User: The target is a DUF4358 domain-containing protein from the Bacillus cereus group, possibly just one domain of it.

Target sequence: MKKVSILLITVCFFLTGCGEDPENTISNIASTIEKNTGIQNLHTLSLENAKKQFKISEEEVETFVVRTTYTDADLTEYGVFYVNDEKYLKDVKSKIKKHTQEVASRMKKVDNSYYDIAKEAVIKEKDNYIFYSIAENQEAMKTVFLGYFDQEQPKDK

Starting minibinder: MTEEMREKIKQAAREAKEEQGGSDDPDYDAIYDKVVEKLGDDVTTENKFALAQFVYYGLLYNQ

The two are predicted to dock like this:
Amino acid sequence: MKKVSILLITVCFFLTGCGEDPENTISNIASTIEKNTGIQNLHTLSLENAKKQFKISEEEVETFVVRTTYTDADLTEYGVFYVNDEKYLKDVKSKIKKHTQEVASRMKKVDNSYYDIAKEAVIKEKDNYIFYSIAENQEAMKTVFLGYFDQEQPKDK
Amino acid sequence: MTEEMREKIKQAAREAKEEQGGSDDPDYDAIYDKVVEKLGDDVTTENKFALAQFVYYGLLYNQ
């Protein structure tokens, strides 16, 4: 007999980094948001431009996505940020809130319905991730974000 | 919005940004207000949102 029976298995690679890989987590959340809401024609803000817009440093956040309408379409944007260390959470959240306040302020000059949407922007934090959205269906987006981190039936009770 | 109006908006926004001295951290609200001033009667209810999008997002992207 030979001992080399079956080695092709070995994928017993522990799911290391699964769920812990922020890039995959953020990508999955973004894909699910857009699939569930049906929103189309969003564009990803480049890393360089997003850092300028939010004024965050790479020390604070290395991994994130910001999706936005880049045209004269409806006001829709959202983002998911993985904060590198808990000590930066307050600062990053504050900078995101400042951005949402700036959007509301400028929409007040532009269109009252867009102002109302931006004024009710969603910002939620979970497990070193921060989600924000400015969108008519921002509650649906929030539900996807939070649901990704809830174990299923946590304690529904 | 027409291409001509789009180019007018872009030009006014570039001029307004340069009038701030080319800062790496522009005051986009002031740029928006200046663009509206430069365009005058060309600003309409229908193009005002697109104008805002060009000022706040177009300048960030270096279009």

Where does the binder sit?

Reply: It lies across the target's T69–T76 loop and neighboring helices, mainly using its third helix. All structures and outcomes here are computed, and none has been checked by experiment.

User: The first trial swaps F49A in the binder's helix 3. What happens?

Reply: Predicted binding is weaker. Binder F49 rests against target A73, D74, L75, M107, V110 and Y114. Alanine probably leaves this largely hydrophobic patch uncovered, and the variant cannot be placed reliably.

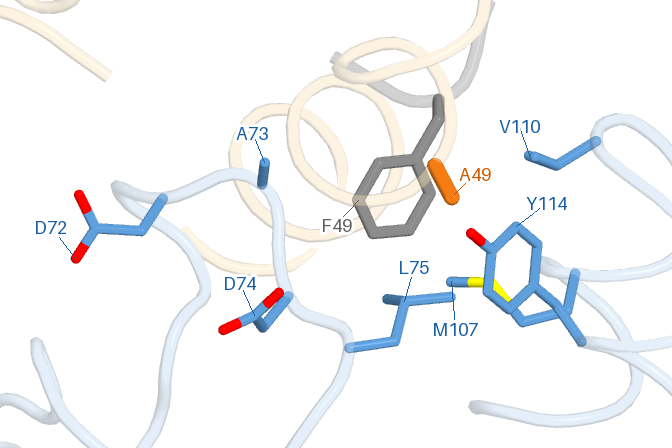
F49A near target L75, M107 and Y114, with the old side chain gray, the new one orange and target residues blue. These views use one predicted model apiece and draw its polar contacts as dashes; a bond that most other predictions lack is treated as absent in the text.

User: What about D33N, K48E and F49Y?

Reply: The calculation disfavors them, leaving the pose uncertain. Binder D33, in helix 2, forms a salt bridge with target K109, while binder K48 hydrogen-bonds to that lysine's backbone. Either charge change could hurt, as could a hydroxyl in the hydrophobic patch.

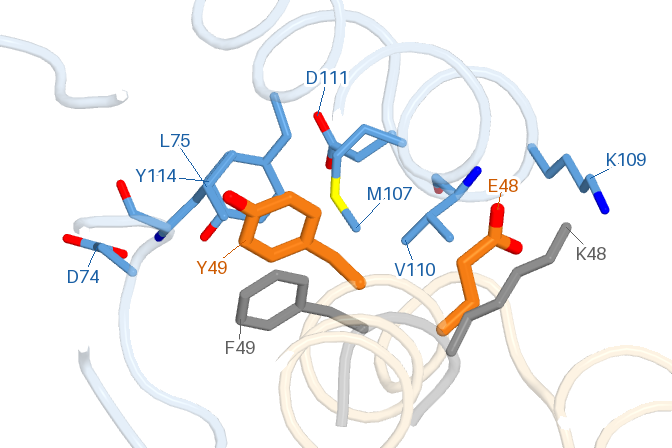
F49Y and K48E, overlaid on the earlier pose, near target M107, K109 and V110.

User: And Y32H, A50K and L60E?

Reply: These swaps are predicted to weaken binding, and no dependable pose emerges. Binder Y32 leans on target K109, binder A50 grazes target D72, and binder L60 has no steady partner. Lysine might crowd the loop, but no swap is isolated.

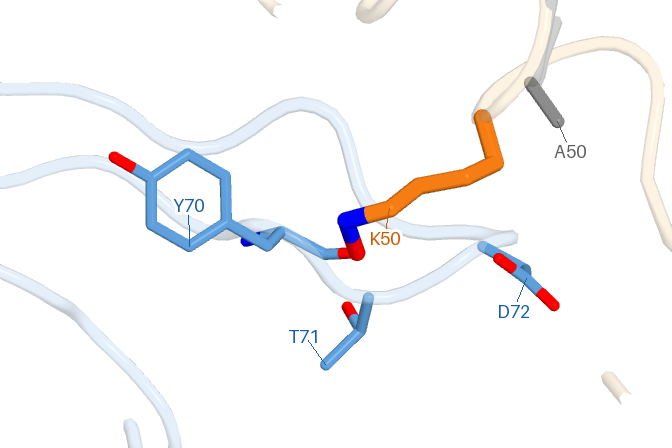
A50K beside target Y70, T71 and D72.

User: How do E3K, F49V and A50D fare?

Reply: They are predicted to be deleterious, with no clear placement. Binder E3, in helix 1, makes no lasting contact, so likelier causes are the smaller side chain at 49 or the new acid near target D72.

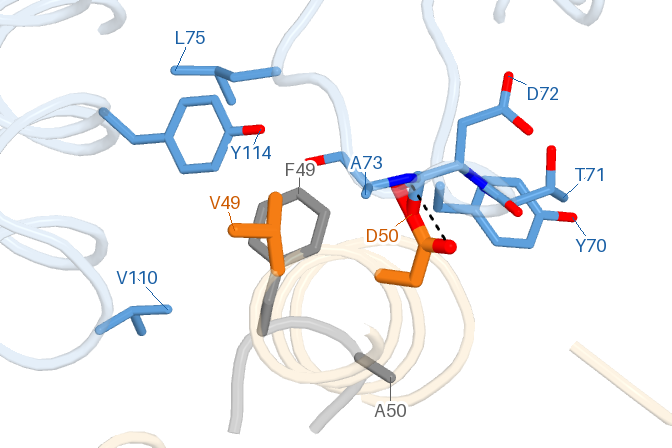
F49V and A50D near target D72, L75 and Y114.

User: What of Q53L, Y57N, L60N and Y61I, all in helix 3?

Reply: Predicted binding is weaker, and the pose is unresolved. Binder Q53 originally hydrogen-bonds to the target's T69 backbone, and binder Y57 to target E77 and R106. Both replaced tyrosines touch target Y70, so the set may sacrifice polar and aromatic contacts together.

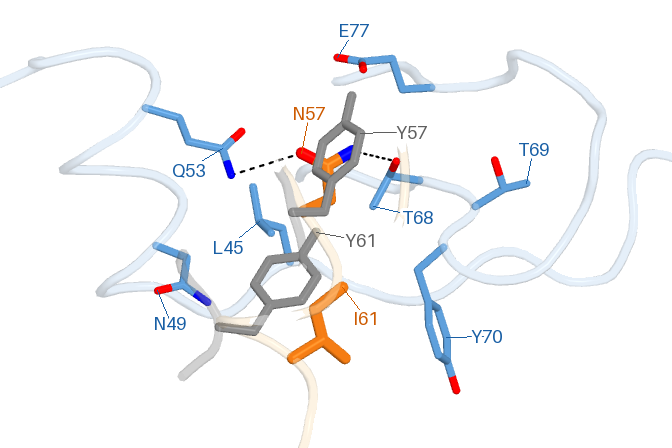
Y57N and Y61I near target L45, Y70 and E77.

User: And Y57K alone?

Reply: This swap is predicted to strengthen binding, giving the best design so far. Lysine trades the tyrosine's contacts for hydrogen bonds to target T68 and T69, including the latter's backbone. Its flexible chain plausibly helps the amine reach those oxygens. Binder L60 also gains contact with target K52.

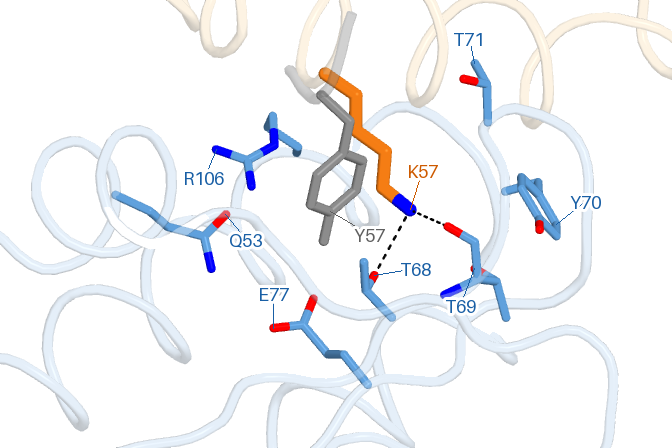
Y57K among target T68, T69, Y70 and E77.

User: Keeping K57, what does Q53L do?

Reply: It is disfavored by the calculation. Binder Q53 now lies against target T71, and so does leucine, so the contacts do not explain the difference.

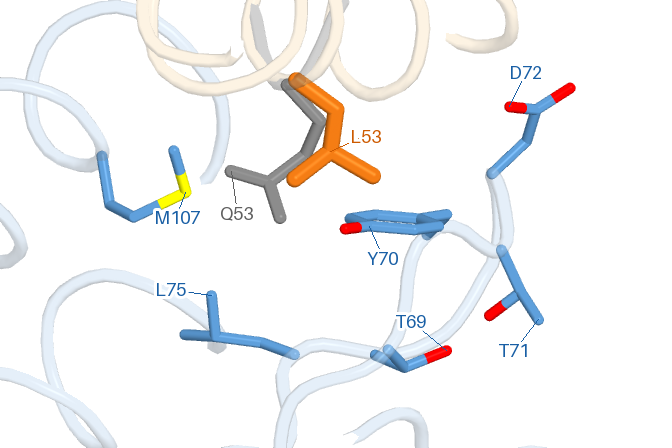
Q53L near target T69, Y70 and T71.

User: What about A50V?

Reply: The swap is predicted to be neutral and is not kept. Either side chain touches target D72. Target K109 gains a hydrogen bond from binder Y56 but loses its salt bridge with binder D33, changes that may offset each other.

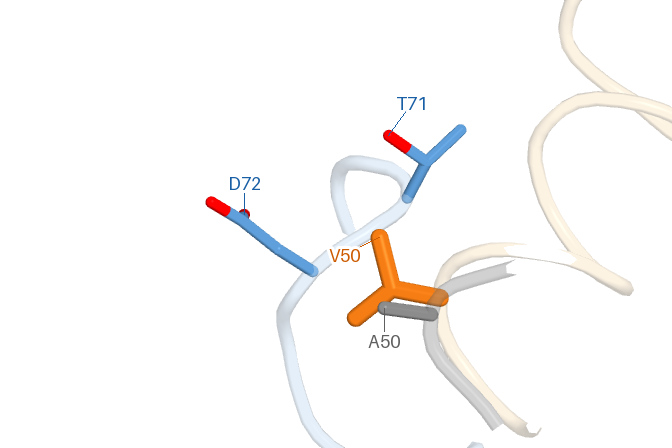
A50V beside target T71 and D72.

User: How does the trial of K17L, F49V and K57Y go?

Reply: Predicted binding is weaker, without a trustworthy pose. Binder K17, in helix 1, has no regular target contact. Shrinking F49 while surrendering K57's hydrogen bonds to the target's threonines could be costly in this setting.

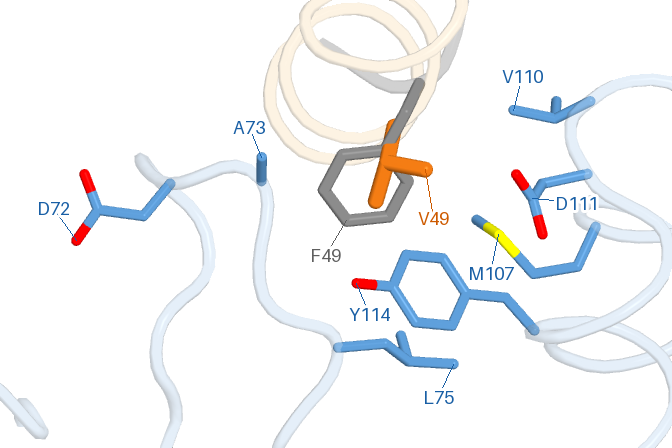
F49V near target L75, M107 and Y114.

User: What happens with Q53K, K57F and L60M?

Reply: The trio is predicted to be deleterious, and the binder's position is uncertain. Beforehand, binder Q53 meets target T71, and binder L60 meets target K52 and Q53. Phenylalanine's side chain cannot replace the hydrogen bonds of binder K57, a possible cause, though the other swaps may contribute.

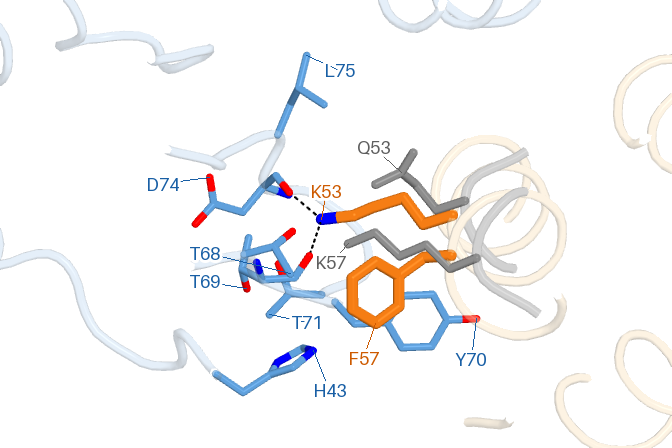
Q53K and K57F near target T68, T69, Y70 and T71.

User: And F49V, A52M, K57Y and Y61E?

Reply: This set is strongly favored by the calculation and becomes the best design so far. Where binder A52, in helix 3, only brushes the target, M52 reaches its R106, K109 and V110. Binder V49 keeps target M107 and Y114 and adds D111, though it loses A73, D74 and L75. Binder Y57 hydrogen-bonds to target T68, and binder E61 to target Y70, while binder R6 loses its salt bridge to target D72.

An earlier, disfavored trial shares F49V and K57Y, which points toward A52M, Y61E or both, although K17L is also absent here. Methionine may cover surface that makes a smaller residue 49 acceptable.

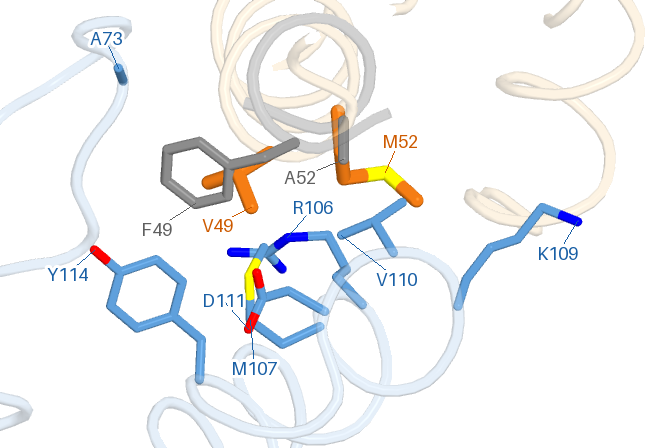
F49V and A52M near target R106, M107, V110 and Y114.

User: From that design, what do D29E, M52A and E61Y do?

Reply: Predicted binding is far weaker. Of the methionine's target partners, binder A52 keeps only V110. Binder Y61 lies against target L45, N49 and Y70, and hydrogen-bonds to target Q53 instead of Y70. In helix 2, binder E29 turns a simple contact with target K109 into a salt bridge, which does not rescue the set. This again suggests that binder M52, E61 or both matter, without separating them.

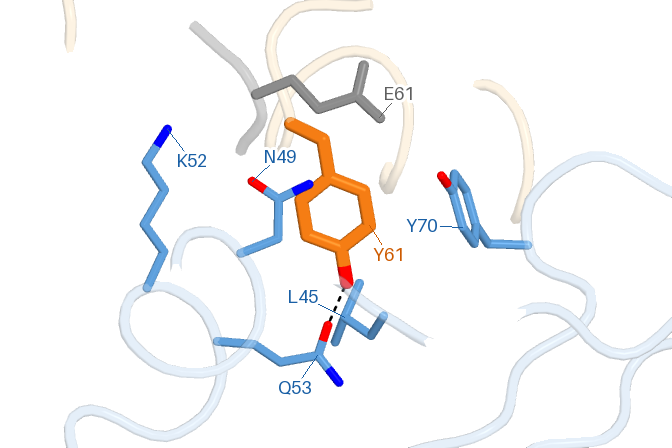
E61Y near target L45, N49, Q53 and Y70.

User: How about D33E, T45I and L60R?

Reply: They are predicted to be beneficial, and all three enter the best design so far. Binder T45, in helix 3, has no consistent partner, whereas I45 rests on target D111 and Y114, plausibly extending the nonpolar cover. Binder E33 retains the salt bridge to target K109. Binder R60 stays against target Q53, while its backbone hydrogen bond moves from target K52 to N49.

The pose also shifts. Binder R6 regains target D72 and hydrogen-bonds to the target's T71 backbone, while binder Y28, D29 and Y32 lose some packing. No single swap can take the credit.

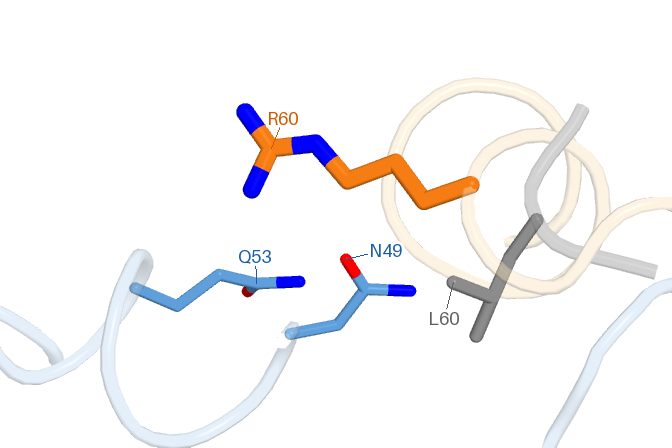
L60R near target N49 and Q53, with the old binder overlaid on the new pose.

User: And E33Q, E46Q and Y57F?

Reply: The calculation strongly disfavors them. Binder Q33 loses the salt bridge and only skims target K109, while binder position 46 touches target A73 either way. Binder F57 keeps most of the tyrosine's packing but loses target Y70 and the hydrogen bonds to target E77, H99 and R106. The missing hydroxyl and the missing salt bridge are both plausible causes.

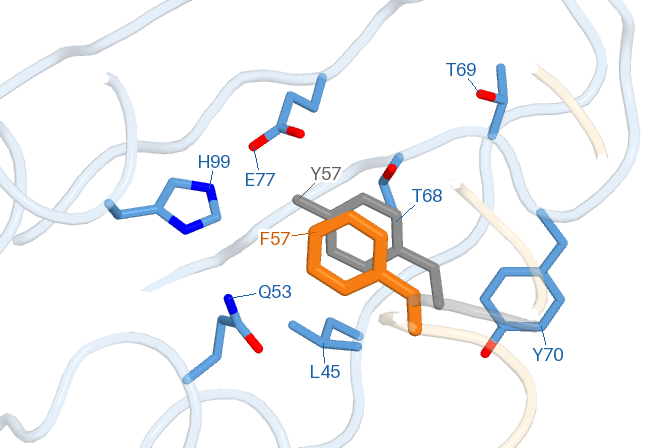
Y57F among target L45, T68, E77 and H99.

User: What comes of R6I, Y32K, A50G and E61K?

Reply: They are predicted to weaken binding greatly, with no reliable placement. Isoleucine cannot reproduce the polar bonds from binder R6 to target T71 and D72. Binder E61 now hydrogen-bonds to target S46 and N49, and lysine would replace an acceptor with a donor. Binder K32 might repel target K109, and glycine could loosen helix 3. These effects cannot be told apart.

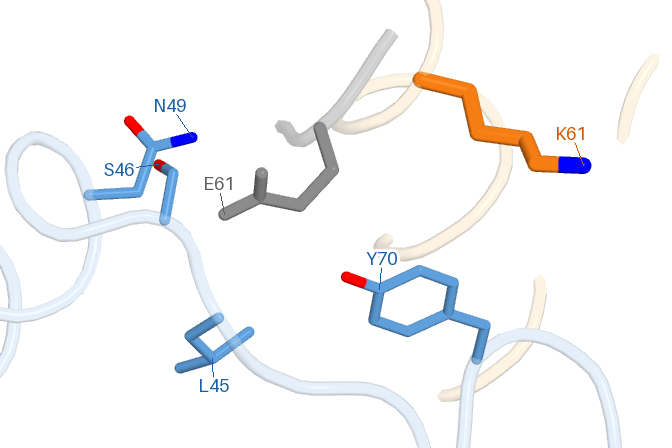
E61K, overlaid on the earlier pose, near target L45, S46, N49 and Y70.

User: And K48Q, Y57F and G58S?

Reply: Predicted binding is much weaker, and the pose is in doubt. Binder K48 lies against target V110, and binder G58 just reaches target Y70, where serine might be cramped. Y57F appears in another strongly disfavored set, which casts suspicion on losing the hydroxyl, although that swap is never tested alone.

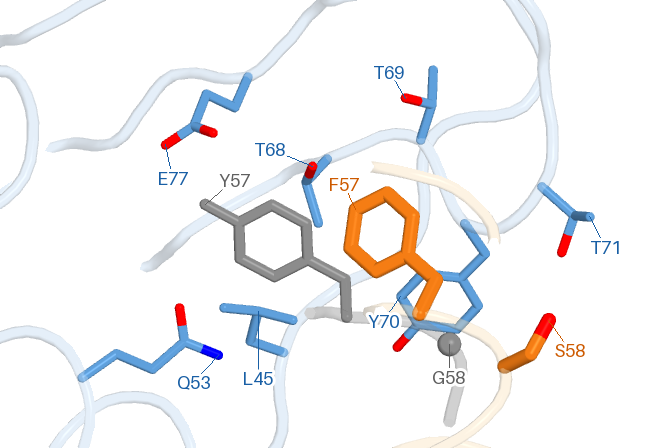
Y57F and G58S, overlaid on the earlier pose, near target T68, Y70 and E77.

User: Which design is best overall?

Reply: The one carrying D33E, T45I, F49V, A52M, L60R and Y61E, with tyrosine restored at 57. Its predicted binding is far stronger than the starting design's, and its interface is modelled with confidence.

Final minibinder: MTEEMREKIKQAAREAKEEQGGSDDPDYDAIYEKVVEKLGDDVTIENKVALMQFVYYGLRENQ

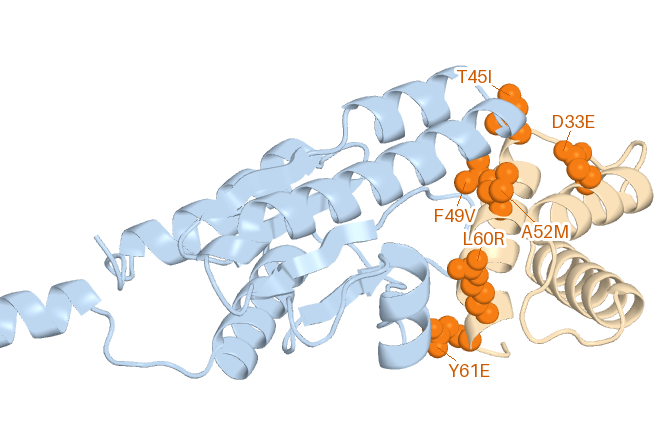
The whole final complex, with the target pale blue, the binder pale orange and side chains that differ from the start as orange spheres.

User: So what does this target want from a binder?

Reply: The predictions favor a helix 3 that is nonpolar toward one end of its contact face and polar toward the other. Binder I45, V49 and M52 cover the patch around target M107, V110 and Y114. Farther along, binder Y57 offers a ring and a hydroxyl that bonds to target E77, H99 and R106, although lysine is preferred there in the starting design. Binder E61 supplies an acid for target S46 and N49, and glutamine at binder position 53 bonds to target T69. On the flanks, the favored design pairs opposite charges: binder D29 and E33 with target K109, and binder R6 with target D72.

The calculation disfavors the single swaps to alanine at binder position 49 and leucine at 53. Valine at 49 is favored only alongside M52 and E61. Phenylalanine at 57, a charge at 50, lysine at 61 and loss of the acid at 33 also look worth avoiding, though that evidence comes only from combined swaps.